# A Helical Minibinder Against Interleukin-1 Receptor Antagonist

A methionine lies on a strand of interleukin-1 receptor antagonist protein, offering a flexible, nonpolar side chain between an aromatic patch and a more polar stretch of strands and acidic loops. This surface was the target of a 70-residue minibinder.

Target sequence: MAGKAEKKIWDEEMRSLFKQLEPELKPGDMCIASELRPRLFRFWDISQKIFSLMGDDMLVASPNDSNSTEQLIAVLPNNALEVRKQAIFMGIQPNTVINCVQTEEGQVQLQLMSGDIMYLYKQNEKFLNFSFYSKTDGSGDTCSFESAQFPGWFLSTSSEAHKPIGLSQKGGPENILFHFQRIY

Starting binder: QSFMGYLIAVSRASFKELREFLEFLEANAKLFTAEQFRSFYRAYRARGMSKKILERLEKLIEEARRREAQ

All structures and binding effects described here came from computation rather than measurement.

In the starting model, binder helix 1 laid L7 against that methionine, target M113, while binder M4 and I8 covered the patch formed by target Y119, L120, F127 and F130. Binder F15, on helix 2, rested on target T103 and E104. On helix 3, binder R42 and R45 paired with target D56 and D57, and binder A46 and R47 lay along the neighboring strands. Each new design was made from the best one so far, called the working design.

## The aromatic patch and the polar strands

In the I8→V + R42→K variant, the predicted bond with the target was about as strong as in the working design. Valine, one carbon smaller, still reached target F127 and F130 but no longer Y119 or L120. Lysine kept the salt bridge to target D56 and lost a hydrogen bond to target S114. Binder R38 also paired with D56, perhaps offsetting the losses. Neither change was kept.

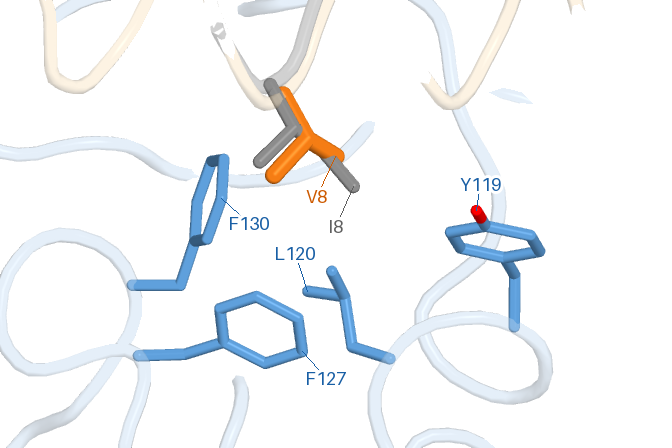
I8→V beside target Y119, L120, F127 and F130, with the old side chain gray, the new one orange and target residues blue. The close-ups each come from a single predicted structure, whose polar contacts are dashed; the text follows the consensus of the predictions, so the two can differ.

R45→N + R47→Q was evaluated next. This binder was predicted to bind far more weakly than the working design, and it could not be placed reliably on the target. Binder R45 had paired with target D57, while R47 had lain against target V101 and hydrogen-bonded to the backbone of Q102. The shorter, neutral amides probably lacked the charge or reach for these roles.

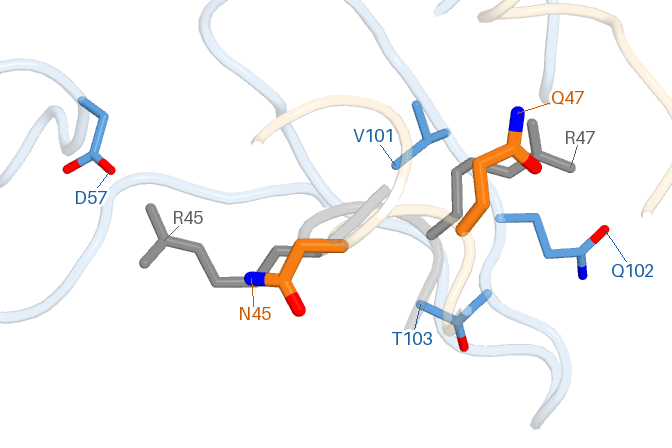
R45→N + R47→Q with target D57, V101, Q102 and T103.

Binding was then assessed for A43→K + R47→V; the computed association was far weaker, with no dependable arrangement of the complex. A valine side chain could not replace the hydrogen bond from binder R47, and lysine put a long, charged chain where alanine had only grazed target Q111. Either helix 3 change could have been responsible.

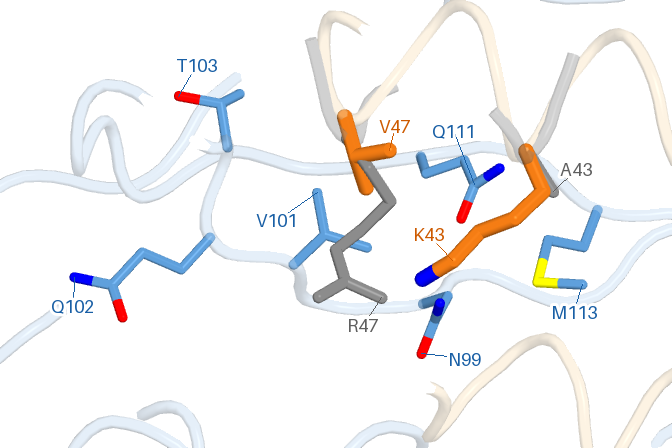
A43→K + R47→V near target V101, Q102, Q111 and M113.

## Helix 1 and the neighboring rim

In the L7→M + R12→Q variant, the modelled bond was stronger than in the working design. Binder R12 had leaned on target F127, whereas glutamine hydrogen-bonded to target N129, a natural pairing of amides. Binder M7 stayed on target M113 but left S114, and binder M4 gained contact with target L120. The hydrogen bond, the adjusted packing or both may have helped. This became the working design.

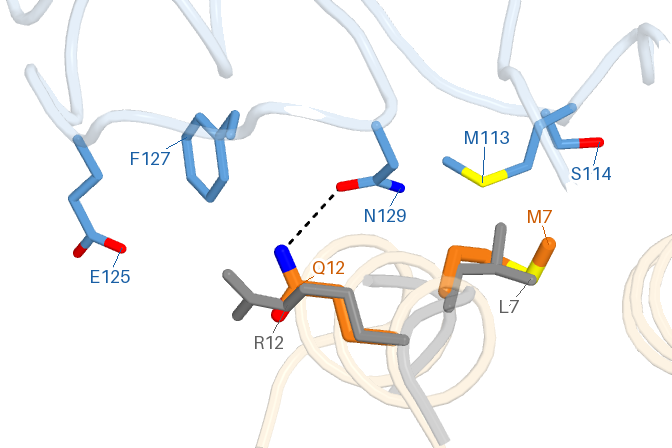
L7→M + R12→Q with target M113, S114, F127 and N129.

On evaluation, S11→R + Q12→N + F15→M + R19→A was predicted to bind far more weakly. In the working design, binder S11 and Q12 both hydrogen-bonded to target N129, while on helix 2, F15 covered target T103 and E104 and binder R19 formed a salt bridge with E104. The variant disturbed both regions and gave no trustworthy complex, so the loss could not be traced to one change.

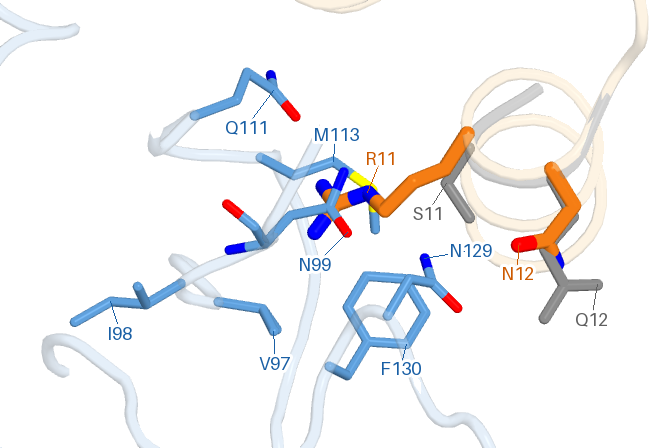
S11→R + Q12→N, laid onto the earlier design's pose, near target N99, M113, N129 and F130.

Assessed for binding, the F15→R + R42→H variant was expected to hold less strongly than the working design. Binder R15 touched target E104 without forming a salt bridge, and the contact with target T103 disappeared. Histidine, short and mostly uncharged, gave up the bridge to target D56. Binder R47 also lost its hydrogen bond to target Q102, suggesting that the disturbance spread along helix 3.

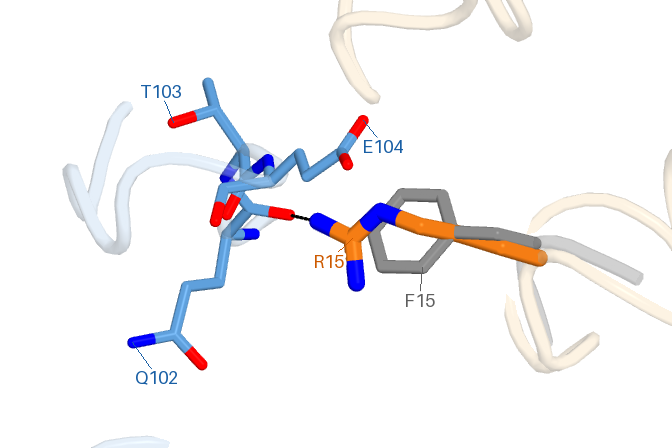
F15→R beside target Q102, T103 and E104.

## Around the central methionine

With S14→T + F24→W + S39→A + A43→V, the predicted bond was stronger than in the working design. Binder A43 had scarcely reached target Q111, but valine settled against target M113, so helices 1 and 3 now shared that nonpolar side chain. Binder A39 gave up serine's hydrogen bond to target S114, while binder S2 gained one to target Y119. Binder positions 14, in a loop, and 24, on helix 2, made no persistent target contact before or after. V43 offered the simplest explanation, although its effect was not isolated. All four changes entered the working design.

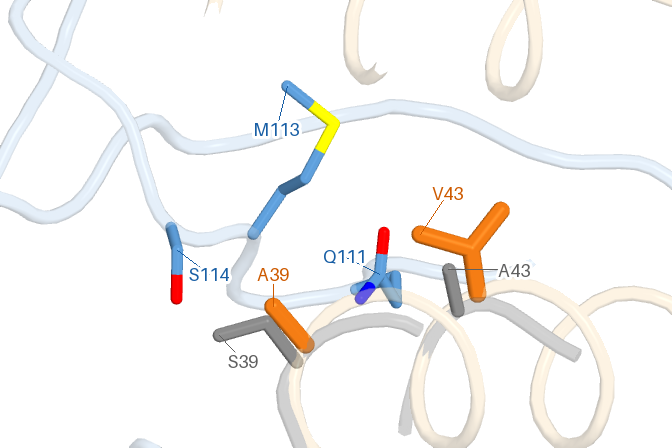
S39→A + A43→V with target Q111, M113 and S114.

M4→Q + S11→A + Q12→R + A46→V was evaluated, and its computed binding was far weaker. Binder Q4 found a hydrogen bond to the backbone of target D116 but lacked methionine's contacts with target G115 and L120. Binder A11 and R12 made only packing contacts, leaving target N129 without its partners, and binder V46 lost the backbone hydrogen bond to target Q109. The recently gained contacts of binder S2 and V43 vanished too. The new contacts apparently could not repay such widespread losses.

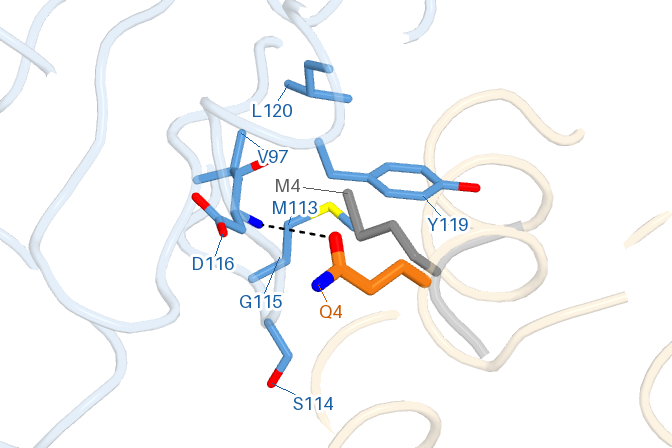
M4→Q among target G115, D116, Y119 and L120.

When binding was assessed for I8→A + Q12→L, the prediction fell far below the working design. Binder I8 had spanned the aromatic patch, but alanine reached only target F127. Leucine lay against target F127 and N129 with no polar group to replace glutamine's hydrogen bond. Binder S2 lost its bond to target Y119, and new contacts from binder S11 and R42 seemingly did not compensate.

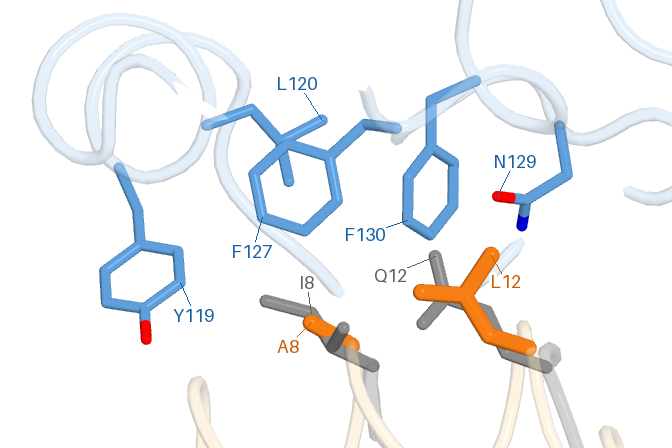
I8→A + Q12→L with target Y119, L120, F127, N129 and F130.

In the M4→F + S11→N + Q12→N + F15→Y variant, the modelled bond was far weaker, and the binder's position was uncertain. A rigid ring may have fitted less readily than methionine beside target Y119 and L120. Lengthening binder residue 11 while shortening residue 12 may also have misaligned their hydrogen bonds to target N129, even though both stayed polar.

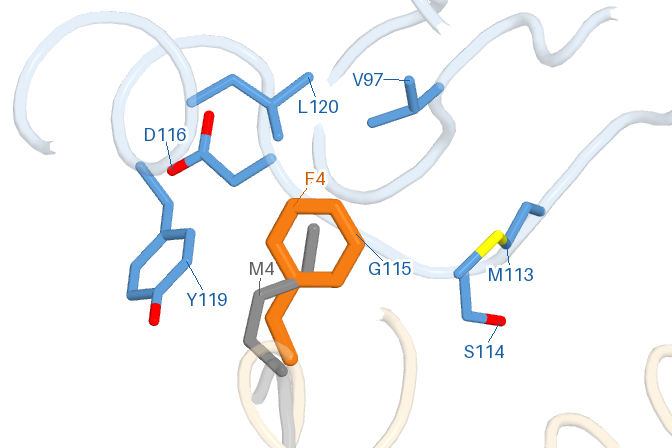
M4→F near target G115, Y119 and L120.

Evaluation of S2→I + V43→F gave a binder predicted to bind more weakly than the working design. Isoleucine, in the binder's opening loop, had no hydroxyl to offer target Y119. Phenylalanine left target M113 and only skimmed N99, V101 and Q111, as though too large for the space valine had filled. Binder Q12 also lost its hydrogen bond to target N129.

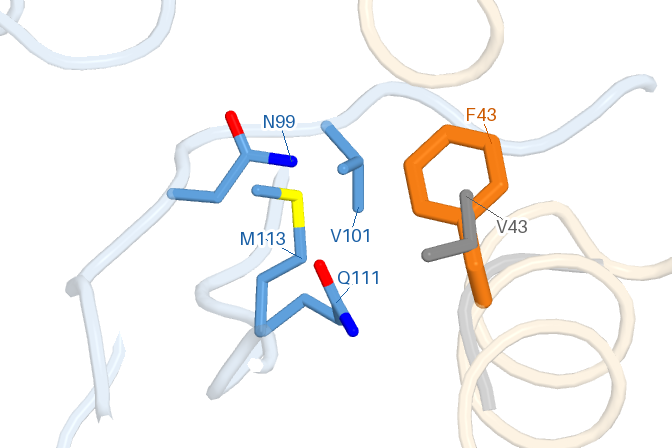
V43→F with target N99, V101, Q111 and M113.

## The strand face and target N129

Binding was assessed for F15→L + V43→I + A46→M + R47→A; the variant was expected to bind far less strongly, and no convincing complex emerged. Alanine removed the side chain with which binder R47 had engaged target V101 and Q102, while methionine added bulk where the binder backbone approached target Q109. As in the earlier replacements of R47, other changes accompanied it, so its importance remained an inference.

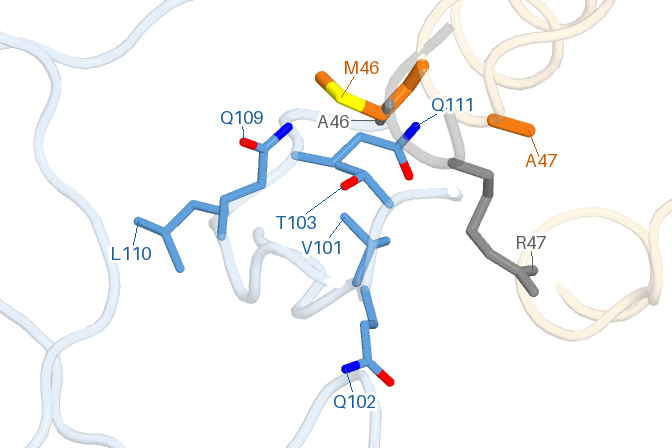
A46→M + R47→A beside target V101, Q102, Q109 and Q111.

In the S11→E + Q12→L + F15→H + G48→D variant, the computed bond was far weaker, with no settled binding position. The serine and glutamine that had bonded to target N129 were both gone. Aspartate replaced a binder loop glycine lying just beside target T103, and its charge might have been unwelcome so near target E104.

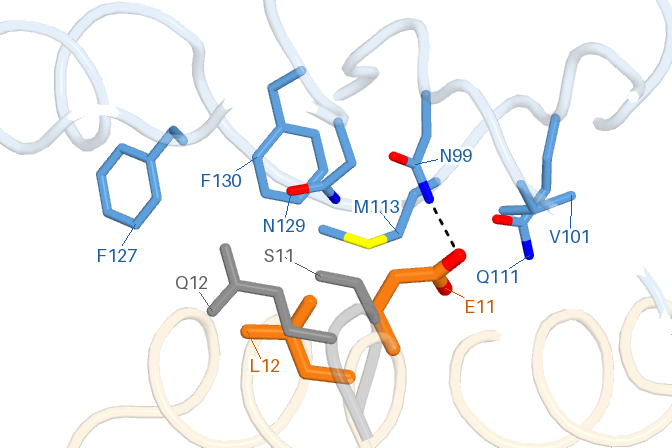
S11→E + Q12→L with target M113, F127, N129 and F130.

S11→Y + R42→S was evaluated. This binder was predicted to bind far more weakly than the working design. Tyrosine touched target N99, Q111, M113 and F130 and hydrogen-bonded to the backbone of L112, but the bond to N129 was lost. Binder M7 and V43 both came off target M113, and binder M4 left target L120, suggesting that the ring made its contacts at its neighbors' expense. Serine at binder position 42 also forfeited the salt bridge to target D56.

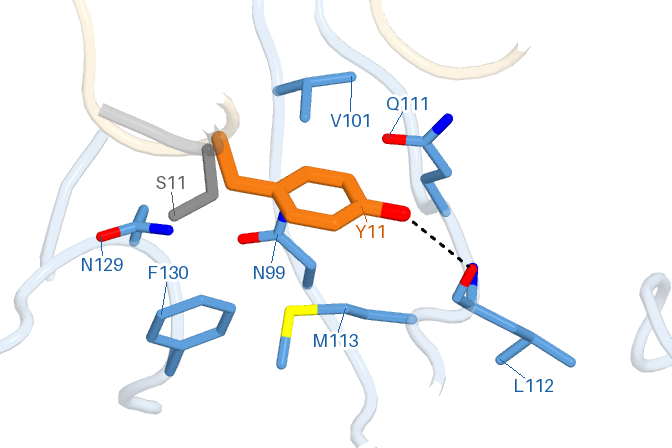
S11→Y among target N99, Q111, L112, M113, N129 and F130.

Assessment of M7→R + R19→I + A39→M + A46→H predicted far weaker binding and left the binder's placement unresolved. Binder R19 and A39 had been only marginal contacts in the working design. Likelier causes were the charge introduced against nonpolar target M113 and the ring introduced where alanine had sat close to target Q109 and Q111.

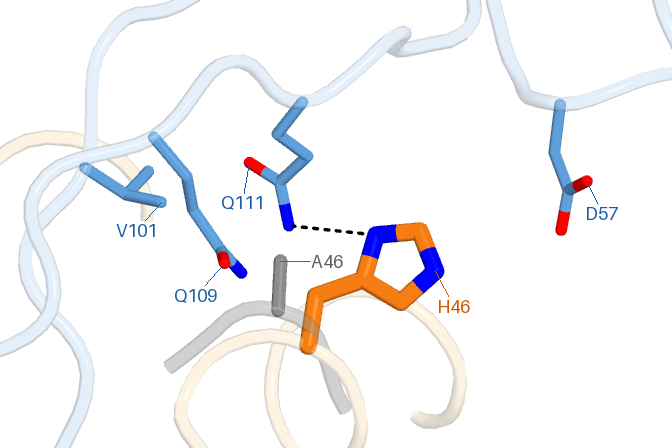
A46→H near target D57, V101, Q109 and Q111.

In the M7→I + S11→Q variant, the expected bond was far weaker, again without a reliable complex. Isoleucine branches close to the backbone and may have met target M113 less easily than leucine or methionine had. Glutamine could still form hydrogen bonds, but was perhaps too long for serine's place beside target N129 and F130.

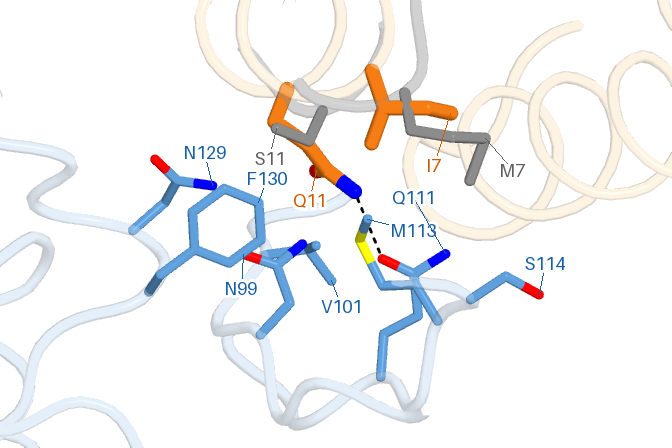
M7→I + S11→Q with target M113, S114, N129 and F130.

## Helix 3 beside target Q109 and Q111

F15→Y + V43→I + R45→L + A46→R was evaluated, and its modelled binding was far weaker. Yet binder Y15 added a hydrogen bond to the backbone of target E104, binder I43 engaged target Q111 as well as M113, and binder R46 reached target M58 and L110 while keeping the bond to Q109. Against these gains, leucine abolished the salt bridge to target D57, and binder R47 lost a backbone-to-backbone hydrogen bond with target E104. Those losses may have dominated, but the contacts did not readily explain the size of the drop.

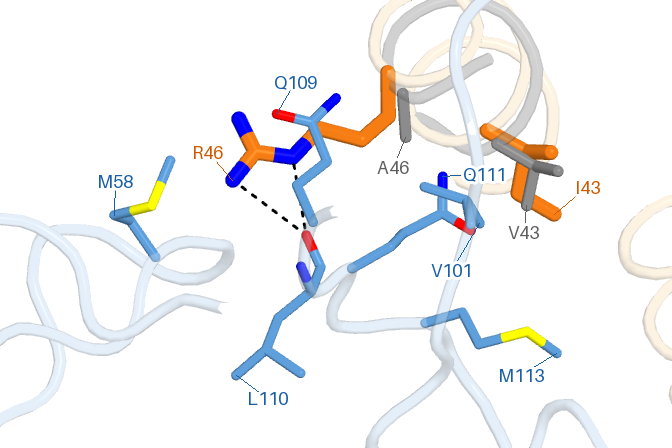
V43→I + A46→R with target M58, Q109, L110, Q111 and M113.

Binding was assessed for R19→G + A46→V; the variant was predicted to bind less strongly than the working design. Valine still touched target Q111 but, as before, lost the backbone hydrogen bond to target Q109. Glycine removed only a glancing contact with target E104, although its flexibility could have loosened helix 2. A new contact between binder S11 and target M113 did not make up the difference.

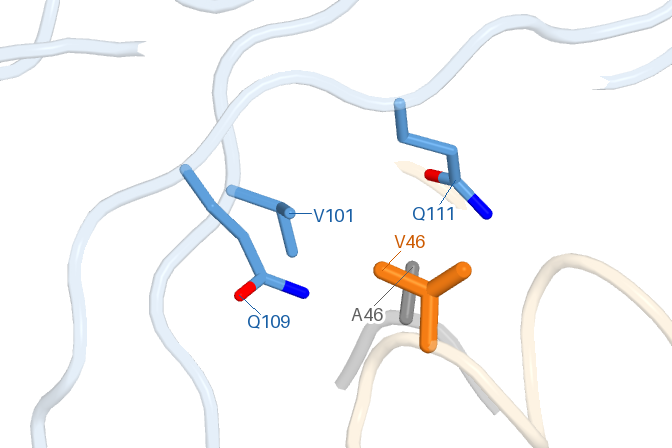
A46→V beside target V101, Q109 and Q111.

## The interface as a whole

The best design carried L7→M + R12→Q + S14→T + F24→W + S39→A + A43→V. It was predicted to bind far better than the starting binder, and its interface was modelled with confidence.

Final binder: QSFMGYMIAVSQATFKELREFLEWLEANAKLFTAEQFRAFYRVYRARGMSKKILERLEKLIEEARRREAQ

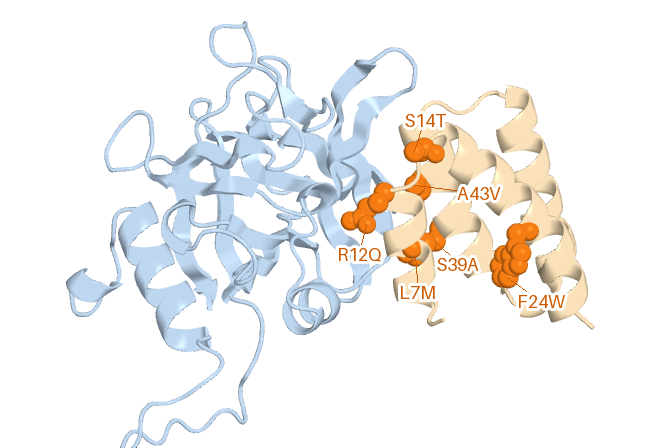
The final complex, with the target pale blue, the binder pale orange and side chains that differ from the start as orange spheres.

The predictions favored a nonpolar center built from moderately sized side chains: binder M4 and I8 over the target's aromatic patch, and binder M7 and V43 against target M113. Beside it they favored neutral hydrogen-bonding groups of suitable length, with binder S11 and Q12 at target N129 and binder S2 at target Y119. Toward the acidic loops, they favored positive charges at binder positions 42 and 45 for target D56 and D57, with lysine apparently tolerable at 42. Binder F15 over target T103 and E104, a small A46 close to target Q109, and binder R47 along target V101 to E104 completed the interface.

Because changes came in groups, these preferences were inferred from combinations. Predicted binding fell in designs that replaced binder S11, F15 or R47, enlarged A46, trimmed I8 to alanine, put a ring at position 43 or removed a salt bridge to the target's aspartates. Larger side chains sometimes made new contacts, but designs that gained them while losing established packing, hydrogen bonds and charge pairs generally fared worse.